Nanobody design against a Pediococcus OB-fold protein

The site on this OB-fold nucleic acid binding domain-containing protein from Pediococcus posed a problem of mixed chemistry. Its strands and loops placed nonpolar side chains among lysines, arginines and glutamates, whose charges are costly to remove from water.

Target sequence: MEKISGFITSKIKIVKYSPFLLRFEVTDKDDHKTNVIIHKNGLTFFEQANQGSAVELHGIYNERKQFVIKEFKVFNSAVMI

Starting nanobody (VHH): QVKLEESGGGLVQAGGSLRLSCAASGSISSIVFVGWFRQAPGKEREFVADIDWDGSDAYYADSVKGRFTIYRDNYKNTVYLQMNSLKPEDTAVYYCNAEDVDTGEQYWGQGTQVTVSS

Folding the sequences together gives this model.
């Protein structure tokens, strides 16, 4: 299982509603951009995360070079206040 | 089950263009991503491009950015790959691929040959 950290730098797109699936871009500190999807716990992620959110993601890359999230941590500055 | 049928391959001169088509049929309601991979003789299969099934977001391998465009006809279950400024290095069998993220299943077409002559 791999880890990536960075900021959500795109709209969080709802690709499918049933079952819930999200797609978005994460940009790390070195300006590397990763195409990210989440299926499991996607609604929980959607409720916590916004464009601009800092994230720590654990998952695996598939053949399409998408990072498939298995576990996540979302950091919002508004929540920290 | 999902069936994928590619068409549009052929022989073209360097600098030329081709448009590949991938027609999807069967139980397509769970398909989320559709794309293209290619495999040249003696090489590993490589990602070319994909698009969300609703046709809105496309992603490309670096080697084809700016030359290839993937798009979907929203009224058909068909995804297209427009290939411009073709190079001999683009010579490969091109495979349509669809992913069902609910099951983890990958569906592959039989492939269409693209040959770019210098």
């Amino acid at each position: 299982m791999e880890k990536i950290s960075g900021f959500i730098t795109s709209k969080i797109k709802i690709v499918k509603y049933s079952p819930f699936l999200l797609r978005f871009e994460v940009t790390d500190k070195d300006d590397h951009k990763t195409n990210v999807i989440i299926h499991k716990n996607g609604l929980t992620f959607f409720e916590q995360a916004n464009q601009g959110s800092a994230v720590e993601l654990h998952g695996i890359y598939n053949e399409r070079k998408q990072f498939v999230i298995k576990e996540f941590k979302v950091f919002n500055s508004a929540v920290m206040i | 089950q999902v069936k994928l049928e590619e068409s549009g391959g052929g022989l073209v001169q360097a600098g030329g263009s081709l448009r590949l088509s991938c027609a999807a049929s069967g139980s397509i309601s769970s398909i989320v991503f559709v794309g293209w991979f290619r495999q040249a003789p003696g090489k590993e299969r490589e990602f070319v491009a994909d698009i969300d099934w609703d046709g809105s977001d496309a992603y490309y391998a670096d080697s084809v950015k700016g030359r290839f465009t993937i798009y979907r006809d929203n009224y058909k279950n068909t995804v297209y790959l427009q290939m411009n400024s073709l190079k001999p290095e683009d010579t490969a069998v091109y495979y349509c691929n669809a992913e069902d993220v609910d099951t983890g299943e990958q569906y592959w077409g039989q492939g269409t040959q693209v040959t770019v002559s210098s």

All structures and changes in binding described here came from computational prediction, and none was measured. Residues are numbered sequentially along each chain, not by an antibody scheme. Every mutation was in the binder, and each mutant was built on and compared with the baseline, the best design up to that point.

1. The first mutant carried tyrosine in place of Asp57 in CDR2, with aspartate in place of Glu99 and asparagine in place of Asp100 in CDR3. Of the two designs, it was the better predicted binder, and it became the baseline. The starting nanobody had no reliable placement, whereas Tyr57 now lay against target Arg23 and Asp99 against target Arg64. Asn100 found no lasting partner, and the individual contributions could not be separated.

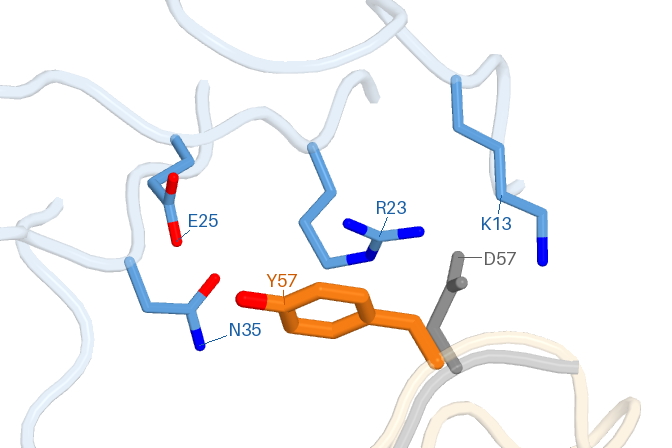
Tyrosine (new, orange) in place of Asp57 (old, gray), with target Lys13, Arg23, Glu25 and Asn35 in blue. Each close-up shows one of several predicted models, with close polar atoms joined by dashes; the text counts only contacts that most of the models share.

2. Putting tryptophan in place of Asp50, isoleucine in place of Asp52, glutamine in place of Asp54 and glutamate in place of Tyr57 left a weaker predicted binder. These CDR2 aspartates had formed salt bridges with target Arg64, Arg23 and Lys13, respectively. The mutant could not be placed reliably, plausibly because that charge pairing was gone.

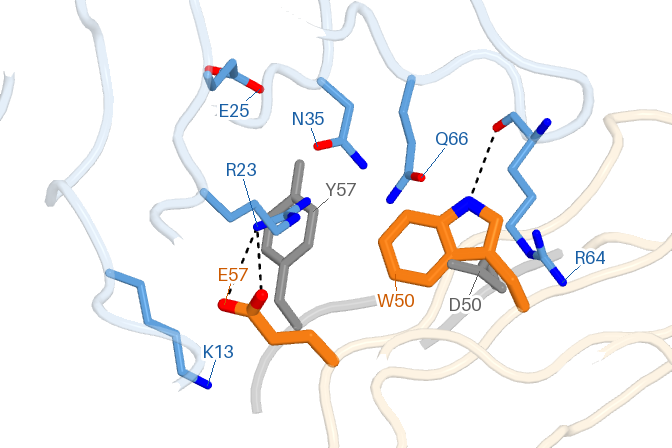
Tryptophan in place of Asp50 and glutamate in place of Tyr57, with target Lys13, Arg23 and Arg64.

3. With alanine in place of Phe33 in CDR1, the modelled interaction lost strength against the baseline. The ring had rested against target Leu21, Ile37, Arg64 and Gln66, and without it no dependable arrangement emerged. A methyl group was probably too small to cover this partly nonpolar patch.

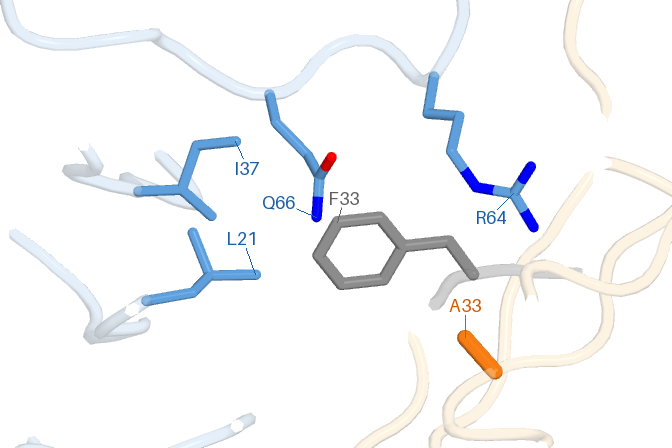
Alanine in place of Phe33, with target Leu21, Ile37, Arg64 and Gln66.

4. This mutant had aspartate in place of Tyr57 and, in CDR3, glutamine in place of Val101 and asparagine in place of Gln106. Neither it nor the baseline was clearly the better predicted binder, so the baseline stayed. Asp57 formed a salt bridge with target Lys13 and a backbone hydrogen bond with Arg23, while Gln101 reached target Leu21 and hydrogen-bonded to His39. Asn106 remained peripheral. Lost packing of binder positions 52 and 57 against target Arg23 may have offset the gains.

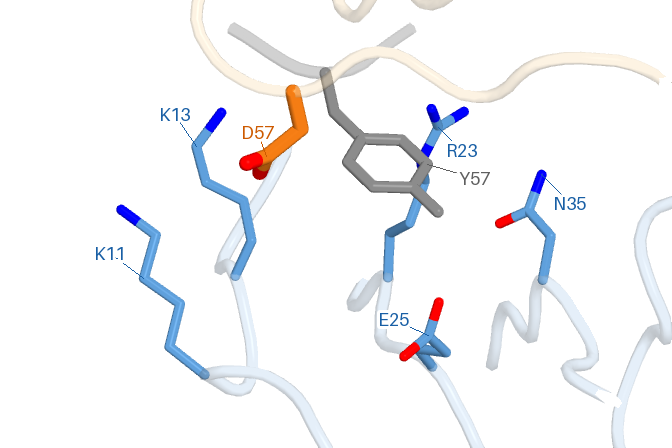
Aspartate in place of Tyr57, with target Lys13, Arg23 and Glu25.

5. Swapping in alanine in place of Val32, aspartate in place of Phe33 and leucine in place of Gly35 gave a far weaker predicted binder, with no settled placement. Of these CDR1 residues, only Phe33 had made substantial contact. A carboxylate facing target Leu21 and Ile37 was a likely liability, although leucine could also have crowded the space around position 35.

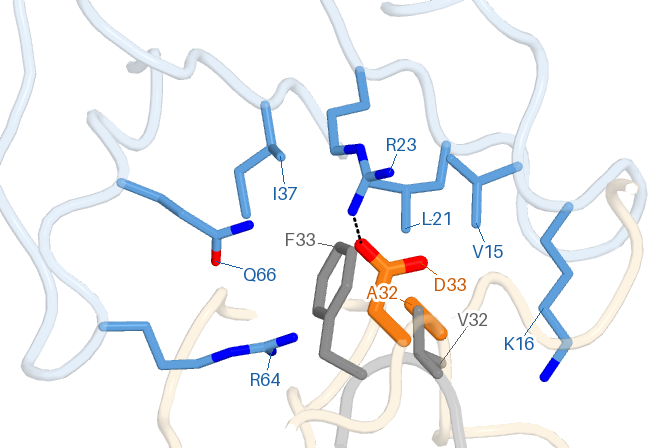
Aspartate in place of Phe33 and alanine in place of Val32, with target Val15, Leu21 and Ile37.

6. With isoleucine in place of Val34, lysine in place of Asp52, phenylalanine in place of Tyr57 and histidine in place of Tyr59, the computed interaction lost much of its strength. Asp52 had paired with target Arg23, so lysine may have introduced repulsion. Tyr59 had leaned on target Asn35, but the mutant's position was too uncertain to show what histidine did there.

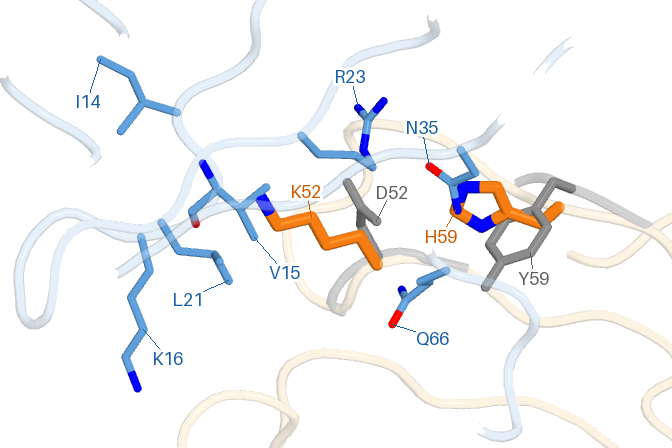
Histidine in place of Tyr59 and lysine in place of Asp52, overlaid on the earlier pose, with target Val15, Arg23 and Asn35.

7. The next mutant combined methionine in place of Phe33 with valine in place of both Asn97 and Asp99. The baseline was by far the better predicted binder. In CDR3, Asn97 had hydrogen-bonded to target Arg64 and Asp99 had lain against it. Valine offers arginine no polar side-chain partner, which, along with the missing ring, might explain why no convincing complex formed.

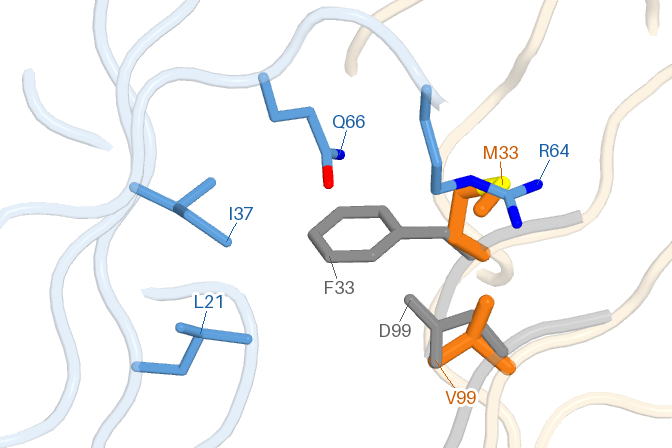
Methionine in place of Phe33 and valine in place of Asp99, overlaid on the earlier pose, with target Leu21, Ile37 and Arg64.

8. Introducing aspartate in place of both Ser56 and Tyr57, serine in place of Val101 and phenylalanine in place of Asp102 made a far stronger predicted binder, and all four mutations were kept. Asp56 and Asp57 formed salt bridges with target Lys13 and Arg23, respectively, and Ser101 made a backbone hydrogen bond with target His39. Phe102 spread across target Lys16, Pro19, Leu21 and His39, while binder Asp54 took over the bridge to Lys16 that Asp102 had held. Although some packing elsewhere was lost, the combination seemed to match acids to basic residues and a ring to nonpolar surface.

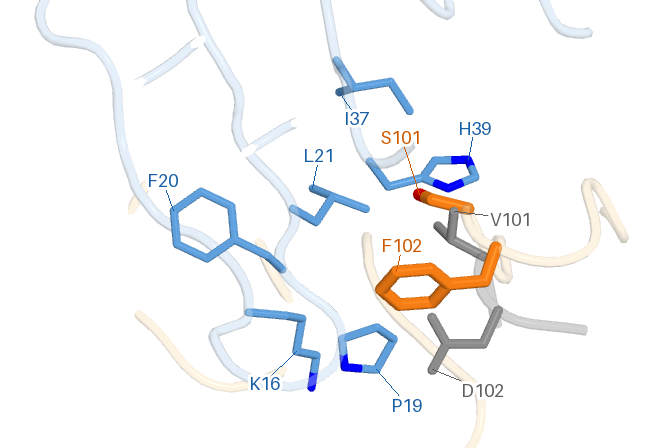
Phenylalanine in place of Asp102 and serine in place of Val101, with target Lys16, Pro19, Leu21 and His39.

9. With isoleucine in place of Val32, glutamate in place of Phe33, glycine in place of Asp57 and tryptophan in place of Asp99, the modelled interaction weakened greatly and lost its defined geometry. Charge had replaced the ring beside target Val15, Leu21 and Ile37, and acids had disappeared beside target Arg23 and Arg64. Any of these changes could have contributed.

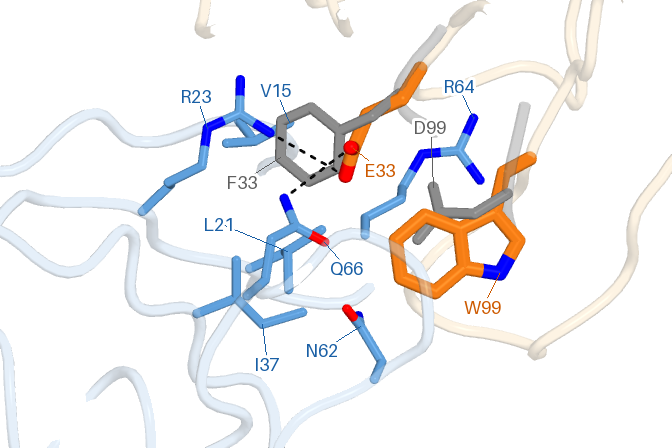
Glutamate in place of Phe33 and tryptophan in place of Asp99, with target Leu21, Ile37 and Arg64.

10. This mutant had threonine in place of both Ala58 and Ser101, and glutamate in place of both Asp99 and Phe102. Of the two, the baseline was expected to bind far better. Glu99 gained a hydrogen bond to target Asn62, but Glu102 kept only target Pro19 among the ring's partners. Thr101 touched target His39 without the backbone hydrogen bond, and binder Asp54 lost its bridge to target Lys16. The losses apparently outweighed the new bond.

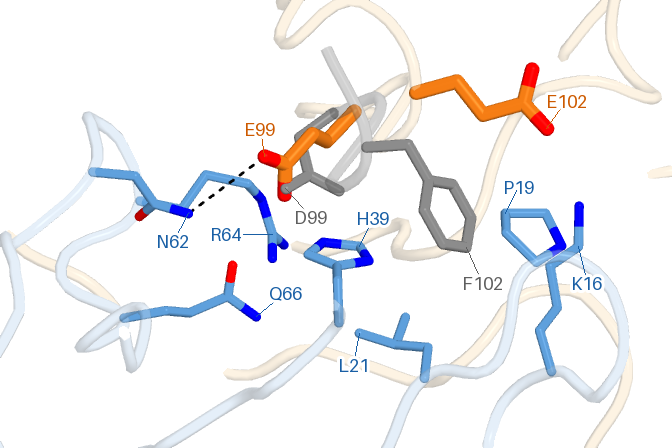
Glutamate in place of Phe102 and Asp99, with target Pro19, Leu21, Asn62 and Arg64.

11. Restoring serine in place of Asp56, glutamate in place of Asp99, valine in place of Ser101 and aspartate in place of Phe102 left a far weaker predicted binder. The acid facing target Lys13 and the ring over target Pro19 and Leu21 were both gone. This mutant differed from the start only by Asn100 and likewise lacked a reliable placement, so that asparagine alone was insufficient.

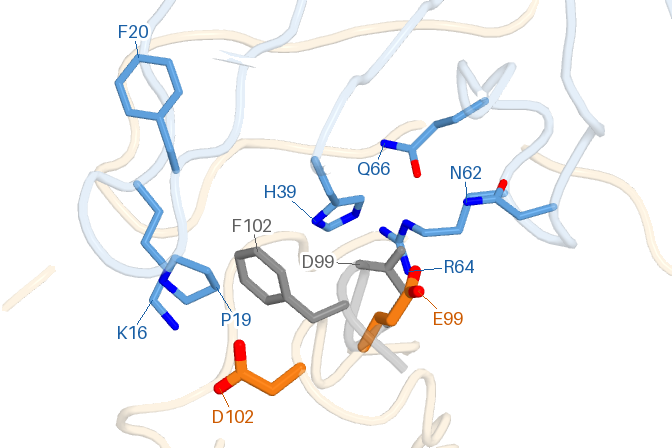
Aspartate in place of Phe102 and glutamate in place of Asp99, with target Lys16, Pro19, His39 and Arg64.

12. With glutamate in place of Asp57, the computed interaction lost strength. Glu57 preserved the contact with target Lys13 and the backbone hydrogen bond to target Arg23, but not the salt bridge, and binder Asp52 lost contact with target Val15. Because the charge was unchanged, the extra methylene probably put the carboxylate out of register.

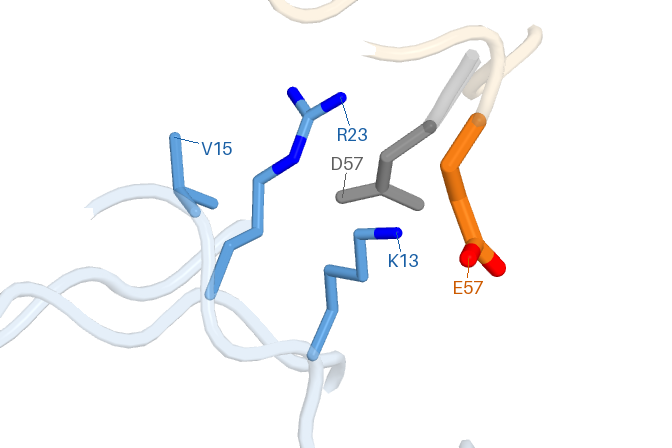
Glutamate in place of Asp57, with target Lys13, Val15 and Arg23.

13. Between the baseline and a mutant with only asparagine in place of Gln106, the mutant was the better predicted binder and was carried forward. Both amides sat against target Glu63 and Arg64, so the local contacts did not explain the gain. Binder Phe33 regained contact with target Gln66, perhaps through a small shift of the interface.

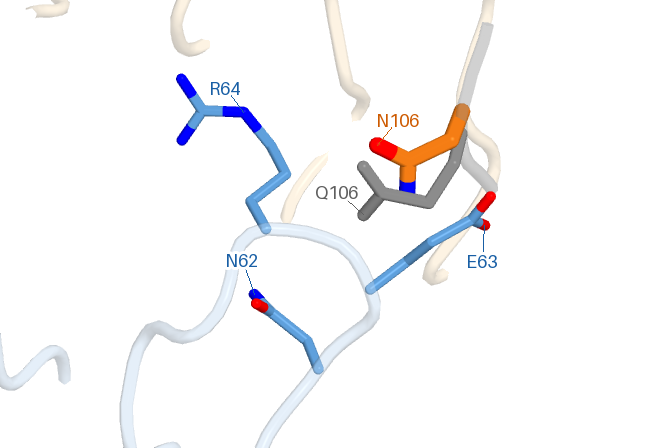
Asparagine in place of Gln106, with target Asn62, Glu63 and Arg64.

14. Putting glutamate in place of Val34, tyrosine in place of Asp56 and leucine in place of Ser101 produced a much weaker predicted binder of uncertain orientation. Tyrosine could not reproduce the salt bridge to target Lys13. Val34 had only grazed target Arg64, and Ser101 target Leu21, Ile37 and His39, but added charge or bulk may have disturbed their loops.

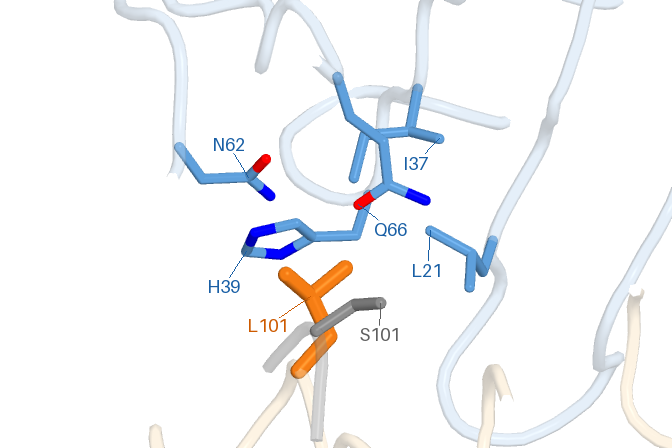
Leucine in place of Ser101, with target Leu21, Ile37 and His39.

15. With serine in place of Asp50, tyrosine in place of Asp56 and phenylalanine in place of Tyr59, modelled binding fell far below the baseline. Ser50 offered a hydrogen bond to target Arg64 where aspartate had formed salt bridges with it and with target Arg23. Tyr56 merely brushed target Lys13. Phe59 still met target Asn35 but lost the hydrogen bond to target Glu25, and binder Asp57 and Trp108 also lost hydrogen bonds. New contacts elsewhere seemingly could not replace this polar network.

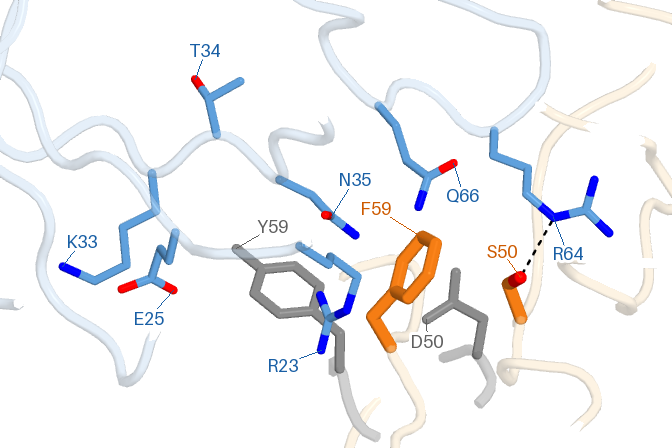
Phenylalanine in place of Tyr59 and serine in place of Asp50, with target Arg23, Glu25, Asn35 and Arg64.

16. Another mutant carried asparagine in place of Asp52, glutamate in place of Asp99, aspartate in place of Phe102 and methionine in place of Asn106. The baseline was predicted to be much the better binder. Glu99 and Met106 kept their predecessors' partners, while Asn52 only skimmed target Val15. Asp102 paired with target Lys16, but binder Asp54 lost that same partner, so the ring's broad contact was apparently surrendered for little return. Binder Trp108 also lost its hydrogen bond to target Glu63.

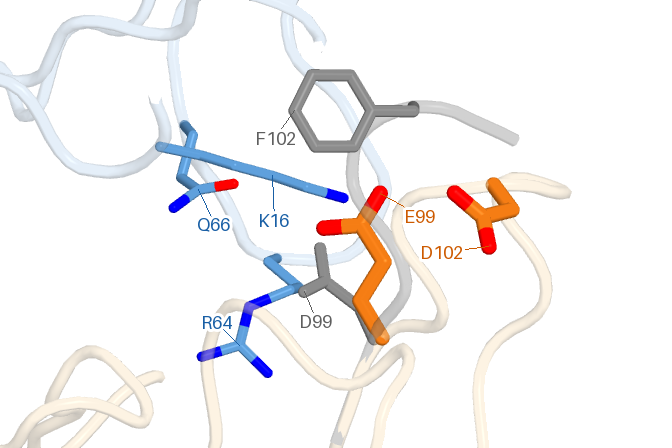
Aspartate in place of Phe102 and glutamate in place of Asp99, the old binder overlaid on the new pose, with target Lys16, Arg64 and Gln66.

17. Introducing proline in place of Asp50, serine in place of Asp56 and isoleucine in place of Asn106 left a far weaker predicted binder that could not be positioned with confidence. Removing acidic partners of target Lys13, Arg23 and Arg64 was a likely cause, and proline may also have distorted the strand leading into the CDR2 loop.

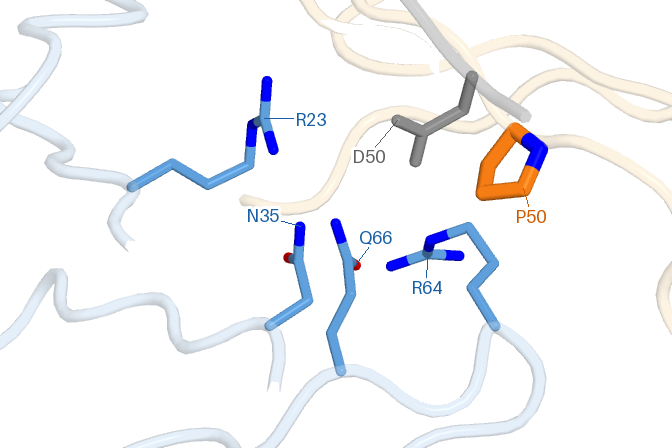
Proline in place of Asp50, with target Arg23, Asn35, Arg64 and Gln66.

18. With aspartate in place of Gly55 in CDR2, the computed interaction weakened sharply. Glycine had made no consistent contact. Asp55 formed a salt bridge with target Lys13, but binder Asp56 lost its own, so the pairing simply moved. The loop may have become crowded with negative charge, or may have needed glycine's backbone freedom.

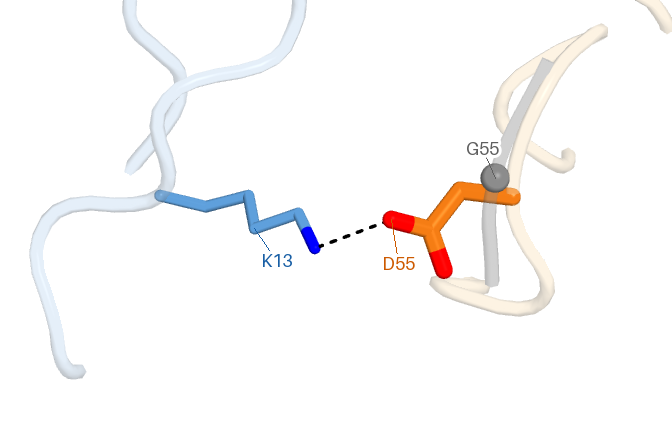
Aspartate in place of Gly55, with target Lys13.

The best design overall was mutant 13, predicted to bind far better than the start and with a confidently modelled interface. It carried aspartate in place of Ser56 and Glu99, asparagine in place of Asp100 and Gln106, serine in place of Val101 and phenylalanine in place of Asp102. Position 57 had returned to its original aspartate.

Final sequence: QVKLEESGGGLVQAGGSLRLSCAASGSISSIVFVGWFRQAPGKEREFVADIDWDGDDAYYADSVKGRFTIYRDNYKNTVYLQMNSLKPEDTAVYYCNADNSFTGENYWGQGTQVTVSS

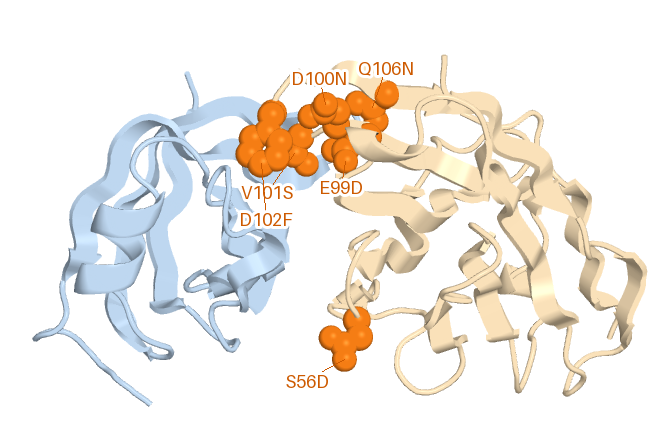
The final complex, with the target pale blue, the binder pale orange and side chains that differ from the start as orange spheres.

The predictions favored a binder with aromatic rings over the target's nonpolar patch and short acids facing its basic residues. Binder Phe33 covered target Val15, Leu21 and Ile37, and Phe102 covered target Pro19, Leu21 and His39. In CDR2, Asp50 paired with target Arg23 and Arg64, Asp54 with target Lys16, Asp56 with target Lys13 and Asp57 with target Arg23, while Tyr59 hydrogen-bonded to target Glu25. Around target Glu63 and Arg64, the preferred design used the binder's compact, polar Asn97, Asp99 and Asn106, supported by framework Phe37 and Trp108.

Single mutations supported binder Phe33, Gly55, Asp57 and Asn106, whereas the other preferences rested on contacts and grouped mutations. The predictions argued against shrinking Phe33, replacing either phenylalanine with a charged residue, stripping the CDR2 acids, lengthening Asp57 or adding an aspartate at position 55. They favored negative charge where its position and reach suited a target lysine or arginine.